Researcher: The target is a UPF0033 domain-containing protein from Euryarchaeota.

Target sequence: MELKLKQIEDGVFELDVRGNACPFPQIYTELALKKIGDARLEIITDNPPSARDLPIVLKKRGYQVESEKEGDHWRIKIWK

Starting antibody Fv: VH: QVQLQQSGPGLVKPSGTLSLTCAVSGAGSLLDVLLSWVRQSPGRGLEWIGGIFNDVLTYYSPSLKSRVTMSVDQPKNQFSLHLTSVTAADTAVYYCARLYQRDQYWGQGTLVTVSS VL: DIQLTQSPSSLSVSVGDRVTITCRASQAISNSIAWYQQKPGKAPKLLLYADNTLQSGVPSRFSGSGSGTDFTLTISSLQPEDFATYYCQHVGPISFFGGGTKVEIK

Structure prediction before any mutation:
Amino acid sequence: MELKLKQIEDGVFELDVRGNACPFPQIYTELALKKIGDARLEIITDNPPSARDLPIVLKKRGYQVESEKEGDHWRIKIWK
Amino acid sequence: QVQLQQSGPGLVKPSGTLSLTCAVSGAGSLLDVLLSWVRQSPGRGLEWIGGIFNDVLTYYSPSLKSRVTMSVDQPKNQFSLHLTSVTAADTAVYYCARLYQRDQYWGQGTLVTVSS
Amino acid sequence: DIQLTQSPSSLSVSVGDRVTITCRASQAISNSIAWYQQKPGKAPKLLLYADNTLQSGVPSRFSGSGSGTDFTLTISSLQPEDFATYYCQHVGPISFFGGGTKVEIK
Repeated sequence: MELKLKQIEDGVFELDVRGNACPFPQIYTELALKKIGDARLEIITDNPPSARDLPIVLKKRGYQVESEKEGDHWRIKIWK
Repeated sequence: QVQLQQSGPGLVKPSGTLSLTCAVSGAGSLLDVLLSWVRQSPGRGLEWIGGIFNDVLTYYSPSLKSRVTMSVDQPKNQFSLHLTSVTAADTAVYYCARLYQRDQYWGQGTLVTVSS
Repeated sequence: DIQLTQSPSSLSVSVGDRVTITCRASQAISNSIAWYQQKPGKAPKLLLYADNTLQSGVPSRFSGSGSGTDFTLTISSLQPEDFATYYCQHVGPISFFGGGTKVEIK
């Protein structure tokens, strides 16, 4: 299965991981980061544990991370 | 229906390498699933060993990471565990597992004894 | 590293009893907890995931609750087939299991 990764701006990619059970939101995020290199990534998740965890894990790995709730989901912005 | 069949030696000498293989039937490929190994020592509980996703992302238990490797043989629809420098503490029943979302399939278990 | 401490380590109970098993994490966990049932000679069977969601085909007498560091598996009315060992698991890309709780006949 191909990642639902799409480019939304020059150097910015979006990945929608809604509907996925743990640990797949984190696995797909890590795979996307490996694929896009230094580009920015925005994650869409509807999983409350993932919305809390991804910022913590990625910050420990040296990423800048910003998370916002947008209605029924979260958007997690990731950059270096 | 997806089935996992384990194979490999049940007896390994101390300081040797434990090697197990898990063959998956009823599935088209091992892509986009989490392939993992879990063990259970006699009289103790379950211990997660590690997982591999698409032969690209590997996750190893911190306590075992220096001794463990996993691999995927996509053409054979198989994945493998290698654990080096074994001691009696590595004697356990070893399970392979295939996780996709909420679906889990487990192998039958293989008792591996580390003994001279 | 996250340690999961299950309690009790064993229970001696009768059919019909309400059974409660706890799982305590060494630090607040942010990934989900799963619960497994294991019978001798068999691989573990997933009962609940995402803390409190029943796996398909699991009877409704099984339920989960909790947050932060404290999680609970409850069997509302124990049935003969429920005598087994139960494990909690922290479910992340790197996972950890609790030590198990053996539920045996009184």

Modeller: All structures and outcomes here are computed, and none is measured.

Researcher: The first trial is H:L34P in CDR-H1, with H: and L: marking the binder's heavy and light chains, each numbered sequentially, and target residues unprefixed. What happens?

Modeller: It is predicted to weaken binding sharply. H:L34 rests against helical F24 and I27, whereas the variant has no reliable pose. Proline may both shorten that hydrophobic reach and strain the backbone.

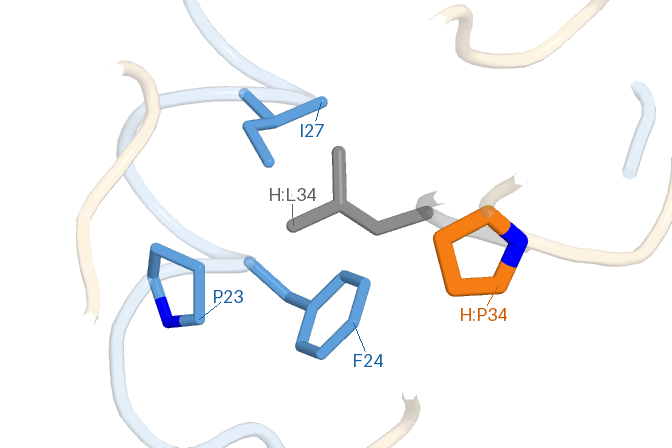
H:L34P beside P23, F24 and I27, with the old side chain gray, the new one orange and the target blue. The close-ups each come from a single predicted structure, whose polar contacts are dashed; the description keeps to bonds found in a majority of the models.

Researcher: What about H:F53W in CDR-H2?

Modeller: That is expected to hurt badly. The phenylalanine lies against F24, I27, Y28 and L31, but with tryptophan the complex cannot be placed with confidence. The larger ring may not fit this hydrophobic patch.

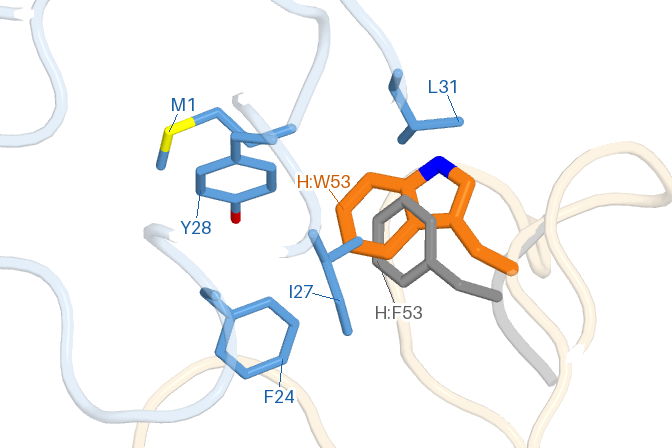
H:F53W with M1, F24, I27, Y28 and L31.

Researcher: And H:F53L at the same position?

Modeller: It is predicted to strengthen binding and becomes the running best. Leucine gives up F24 but keeps I27, Y28 and L31. H:D32 shifts its hydrogen bond from the backbone of M1 to that of L3, and its own backbone bonds to Y28, while H:Q101 loses A21 and F24. A smaller hydrophobic side chain seems to let the neighboring loop settle better.

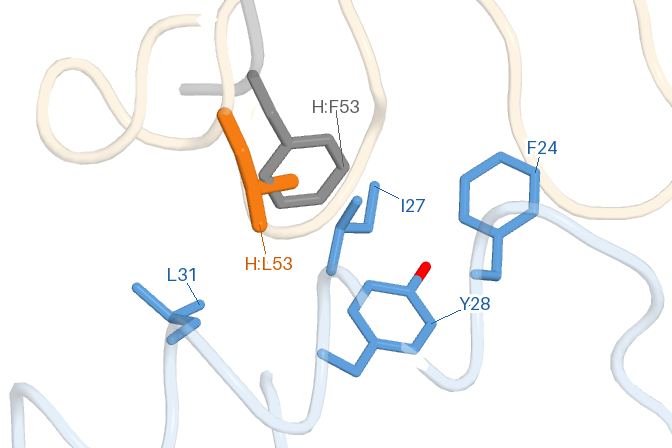
H:F53L with F24, I27, Y28 and L31.

Researcher: With H:L53 carried forward, how do H:D32S in CDR-H1 and H:Q101M in CDR-H3 fare together?

Modeller: The pair is computed to be strongly unfavorable, and no dependable pose emerges. Serine may be too short to reach the L3 backbone as aspartate does, and methionine cannot reproduce glutamine's hydrogen bond to N20. Either could be responsible.

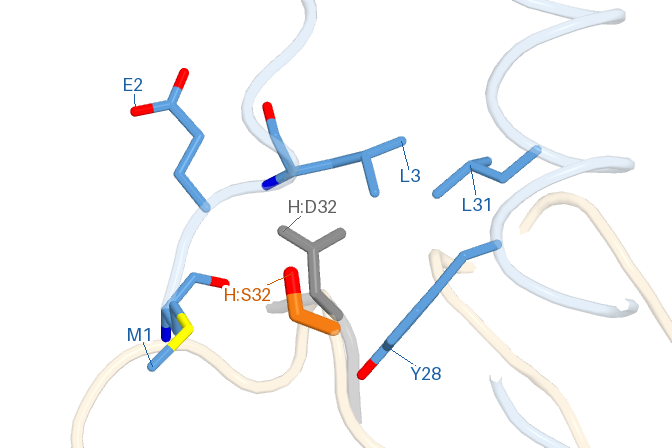
H:D32S laid onto the earlier design's pose, with M1, E2, L3, Y28 and L31.

Researcher: What does H:L31P with H:L34N do in CDR-H1?

Modeller: It is predicted to diminish binding greatly, leaving the pose uncertain. H:L31 only grazes M1, though proline could reshape the loop. Polar asparagine seems a poor replacement for leucine against F24 and I27, but the effects cannot be separated.

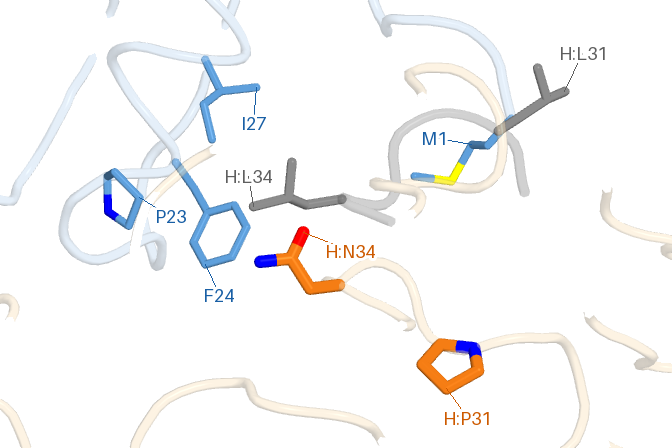
H:L34N and H:L31P with M1, P23, F24 and I27.

Researcher: And H:L34V alone?

Modeller: A large loss of binding is predicted, again without a trustworthy pose. Valine is hydrophobic but shorter and branched nearer the backbone. With the other variants here, that suggests F24 and I27 call for leucine's particular reach and shape.

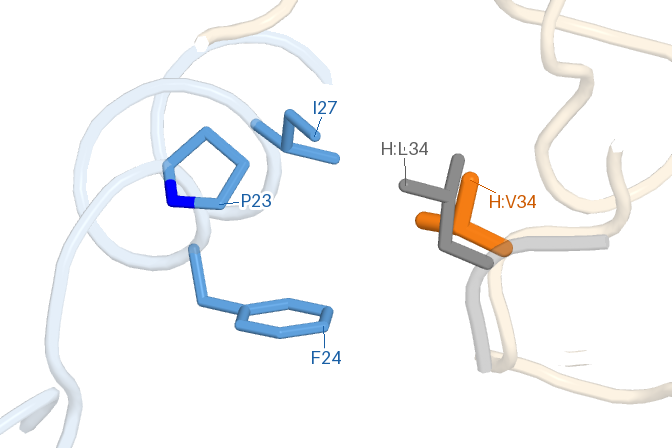
H:L34V with P23, F24 and I27.

Researcher: How about H:L31P with L:G92P in CDR-L3?

Modeller: This is expected to hurt severely, and the variant's placement is unresolved. The original residues merely brush M1 and P23, respectively, so their contacts explain little. Either proline might force its loop into an unsuitable shape.

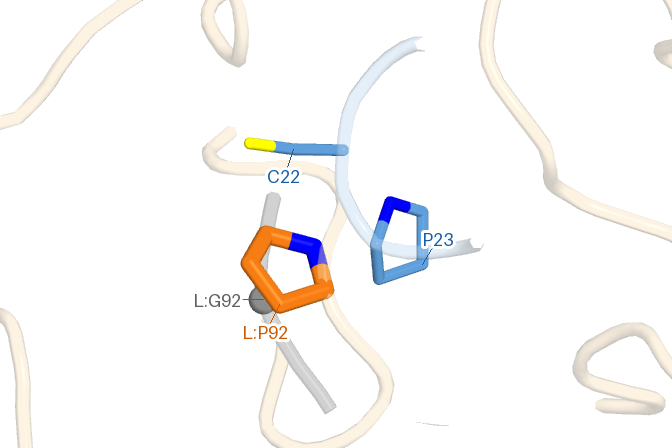
L:G92P laid onto the earlier design's pose, with C22 and P23.

Researcher: What comes of L:S32N in CDR-L1?

Modeller: Predicted binding is essentially unchanged, so the running best stays. Both small polar side chains touch C22 in a target loop. H:L57 gains contact with I27 and L:P93 with P23, while L:S30 loses its hydrogen bond to D53, changes that may offset one another.

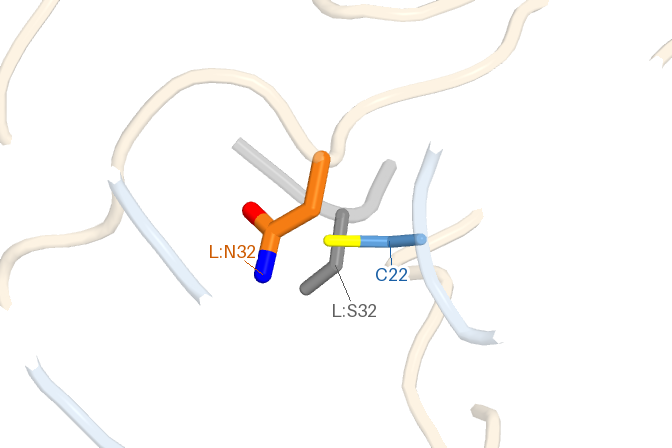
L:S32N with C22.

Researcher: And H:D32F with H:L99F, the latter in CDR-H3?

Modeller: Together they are predicted to weaken binding drastically, with no credible pose. Phenylalanine cannot make aspartate's side-chain hydrogen bond to L3. H:L99 scarcely reaches F24, and a ring there might crowd the loop, but neither substitution is isolated.

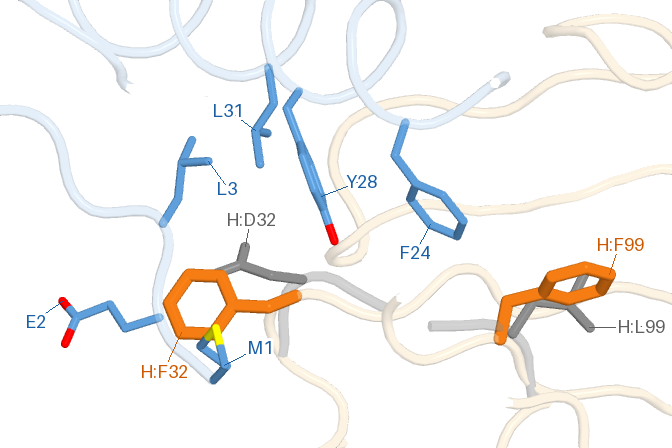
H:D32F and H:L99F laid onto the earlier design's pose, with M1, L3, F24 and Y28.

Researcher: What about H:Y100R and H:Q101R, both in CDR-H3?

Modeller: They are computed to be highly unfavorable. H:R100 loses tyrosine's contact with M1 and only skims F24. H:R101 lies along G19 and N20, hydrogen-bonding to the R18 backbone instead of N20. H:L99 gains contact with F24 and L:V91 with C22, evidently without compensating. Adjacent long, positive side chains may fit poorly here.

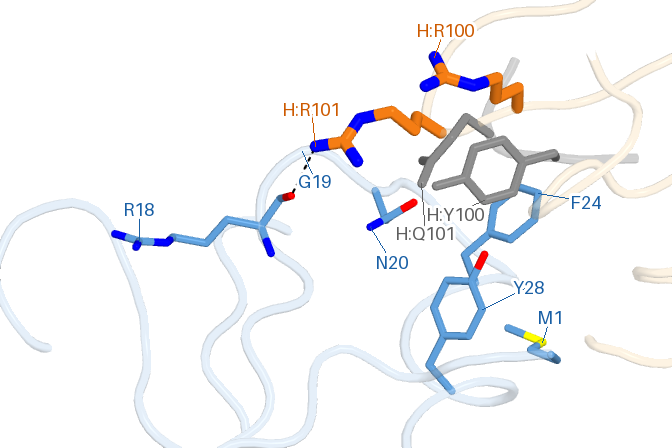
H:Q101R and H:Y100R with M1, R18, G19, N20 and F24.

Researcher: And H:Y100F with H:Q101N?

Modeller: This pair is predicted to boost binding, and both enter the running best. H:F100 keeps M1 and adds F24 and Y28. H:N101 retains the hydrogen bond to N20, nestles against it and also bonds to the A21 backbone. H:D32 gains packing with Y28, though L:S30 loses its bond to D53. A nonpolar ring plausibly suits the aromatics and a shorter amide the loop, but the credit is shared.

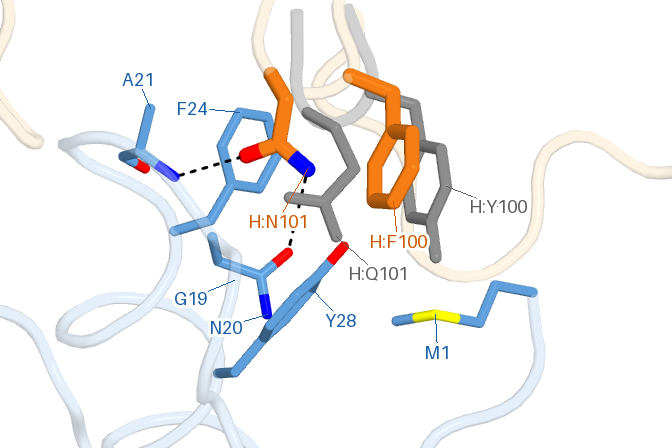
H:Q101N and H:Y100F with M1, N20, A21, F24 and Y28.

Researcher: From there, what does H:L99F do with L:P93V in CDR-L3?

Modeller: It is expected to hurt, so neither is kept. Phenylalanine, like leucine, hardly meets F24. Valine keeps proline's contacts with Q26 and I27 but loses P23. H:L57 gains I27 and K34, while H:D32 loses packing with Y28. Proline's ring may fit the start of this helix better, though H:L99F could also contribute.

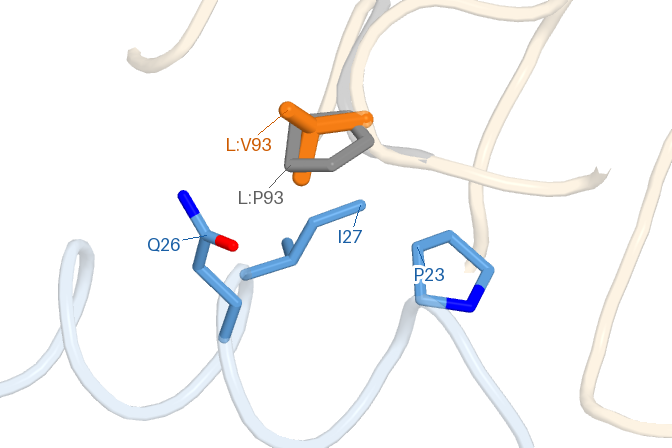
L:P93V with P23, Q26 and I27.

Researcher: How do H:D32R and L:P93H fare?

Modeller: Binding is predicted to diminish steeply, and no pose is convincing. H:D32 hydrogen-bonds to the E2 and L3 backbone, where long, positive arginine is unlikely to stand in for it. Histidine also brings bulk and polarity where proline meets P23, Q26 and I27. Either change could disrupt the fit.

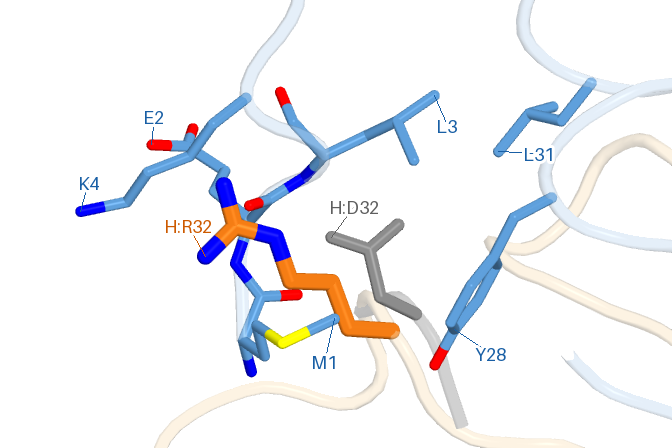
H:D32R laid onto the earlier design's pose, with M1, E2, L3, K4 and Y28.

Researcher: What about H:N54D in CDR-H2?

Modeller: It is computed to be unfavorable and is not carried forward. Both residues make only glancing contact with target L31, so the contacts do not explain the result. The added negative charge is a possible cause.

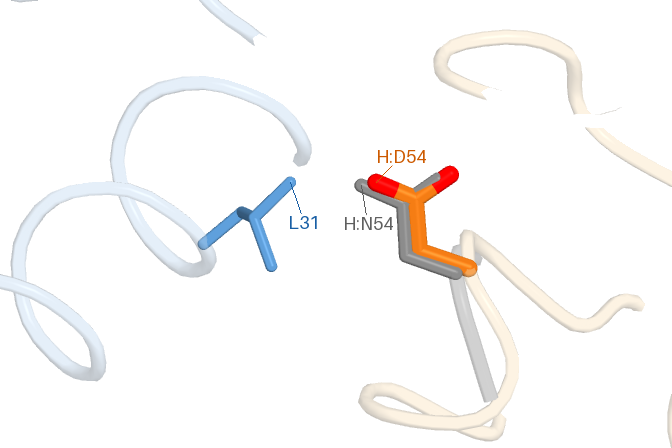
H:N54D with target L31.

Researcher: And H:L99R with L:P93Y?

Modeller: They are predicted to weaken binding greatly, with no reliable placement. Arginine puts a charge near hydrophobic F24, which leucine just brushes. Tyrosine may be too large for proline's place against P23, Q26 and I27. Their contributions remain entangled.

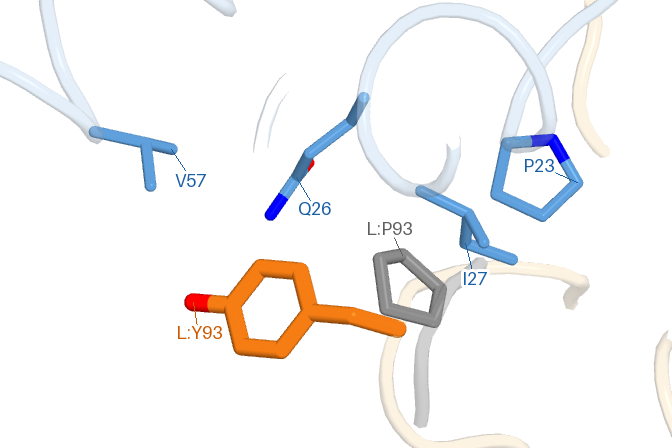
L:P93Y with P23, Q26, I27 and V57.

Researcher: What happens with H:F100K and, in CDR-L1, L:N31Y?

Modeller: The pair is expected to help and becomes the running best. Where asparagine touches P49, L:Y31 lies against C22 and Q26 and hydrogen-bonds to Q26, with its backbone bonding to D53. H:K100 keeps F24 and Y28, probably through its hydrocarbon stem, while both it and H:D32 lose M1. Tyrosine's ring and hydroxyl offer a plausible explanation, but neither substitution appears alone.

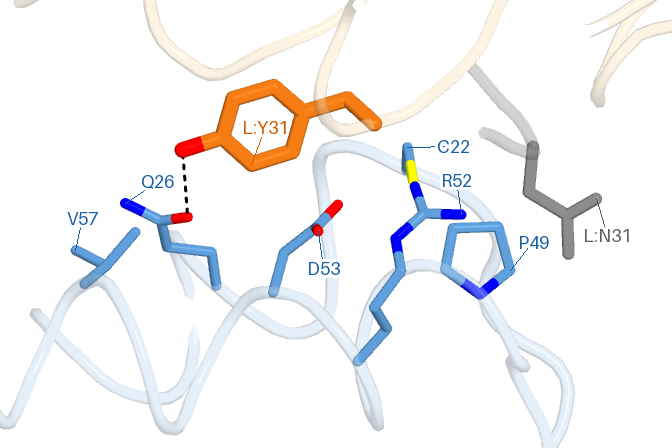
L:N31Y, with the old binder laid onto the new pose, near C22, Q26, P49 and D53.

Researcher: Which design is best overall?

Modeller: That one, carrying H:F53L, H:Y100K, H:Q101N and L:N31Y relative to the start. It is predicted to bind far more strongly, and its modelled interface is confident.

Final design: VH: QVQLQQSGPGLVKPSGTLSLTCAVSGAGSLLDVLLSWVRQSPGRGLEWIGGILNDVLTYYSPSLKSRVTMSVDQPKNQFSLHLTSVTAADTAVYYCARLKNRDQYWGQGTLVTVSS VL: DIQLTQSPSSLSVSVGDRVTITCRASQAISYSIAWYQQKPGKAPKLLLYADNTLQSGVPSRFSGSGSGTDFTLTISSLQPEDFATYYCQHVGPISFFGGGTKVEIK

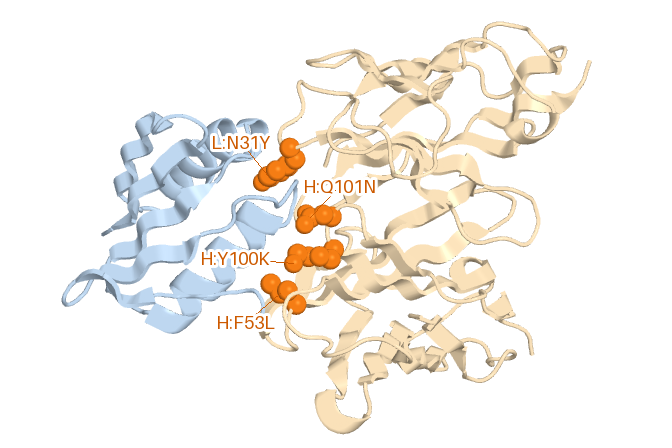
The whole final complex, with the target pale blue, the binder pale orange and side chains that differ from the start as orange spheres.

Researcher: What does this target want from a binder?

Modeller: The predictions favor closely fitted hydrophobic side chains on the helical face of F24, I27, Y28 and L31. Single substitutions give the clearest evidence: leucine at H:34 is preferred to valine or proline, and leucine at H:53 to either aromatic tried. H:V56 and H:L57 extend that coverage around L31, and H:Y59 touches I27 and hydrogen-bonds to E30.

Around that face, the favored design has short polar side chains meeting target loops, H:D32 at the L3 backbone and H:N101 at N20 and A21. It also has phenylalanine or lysine at H:100 across F24 and Y28, tyrosine at L:31 reaching C22 and Q26, and proline at L:93 against P23, Q26 and I27. These preferences rest on paired substitutions and are less certain. L:32 tolerates serine or asparagine.

The predictions argue against tryptophan at H:53, shortening H:L34 and aspartate at H:54. More tentatively, they disfavor new prolines in these loops, arginines in CDR-H3, and replacing H:D32, H:L99 or L:P93.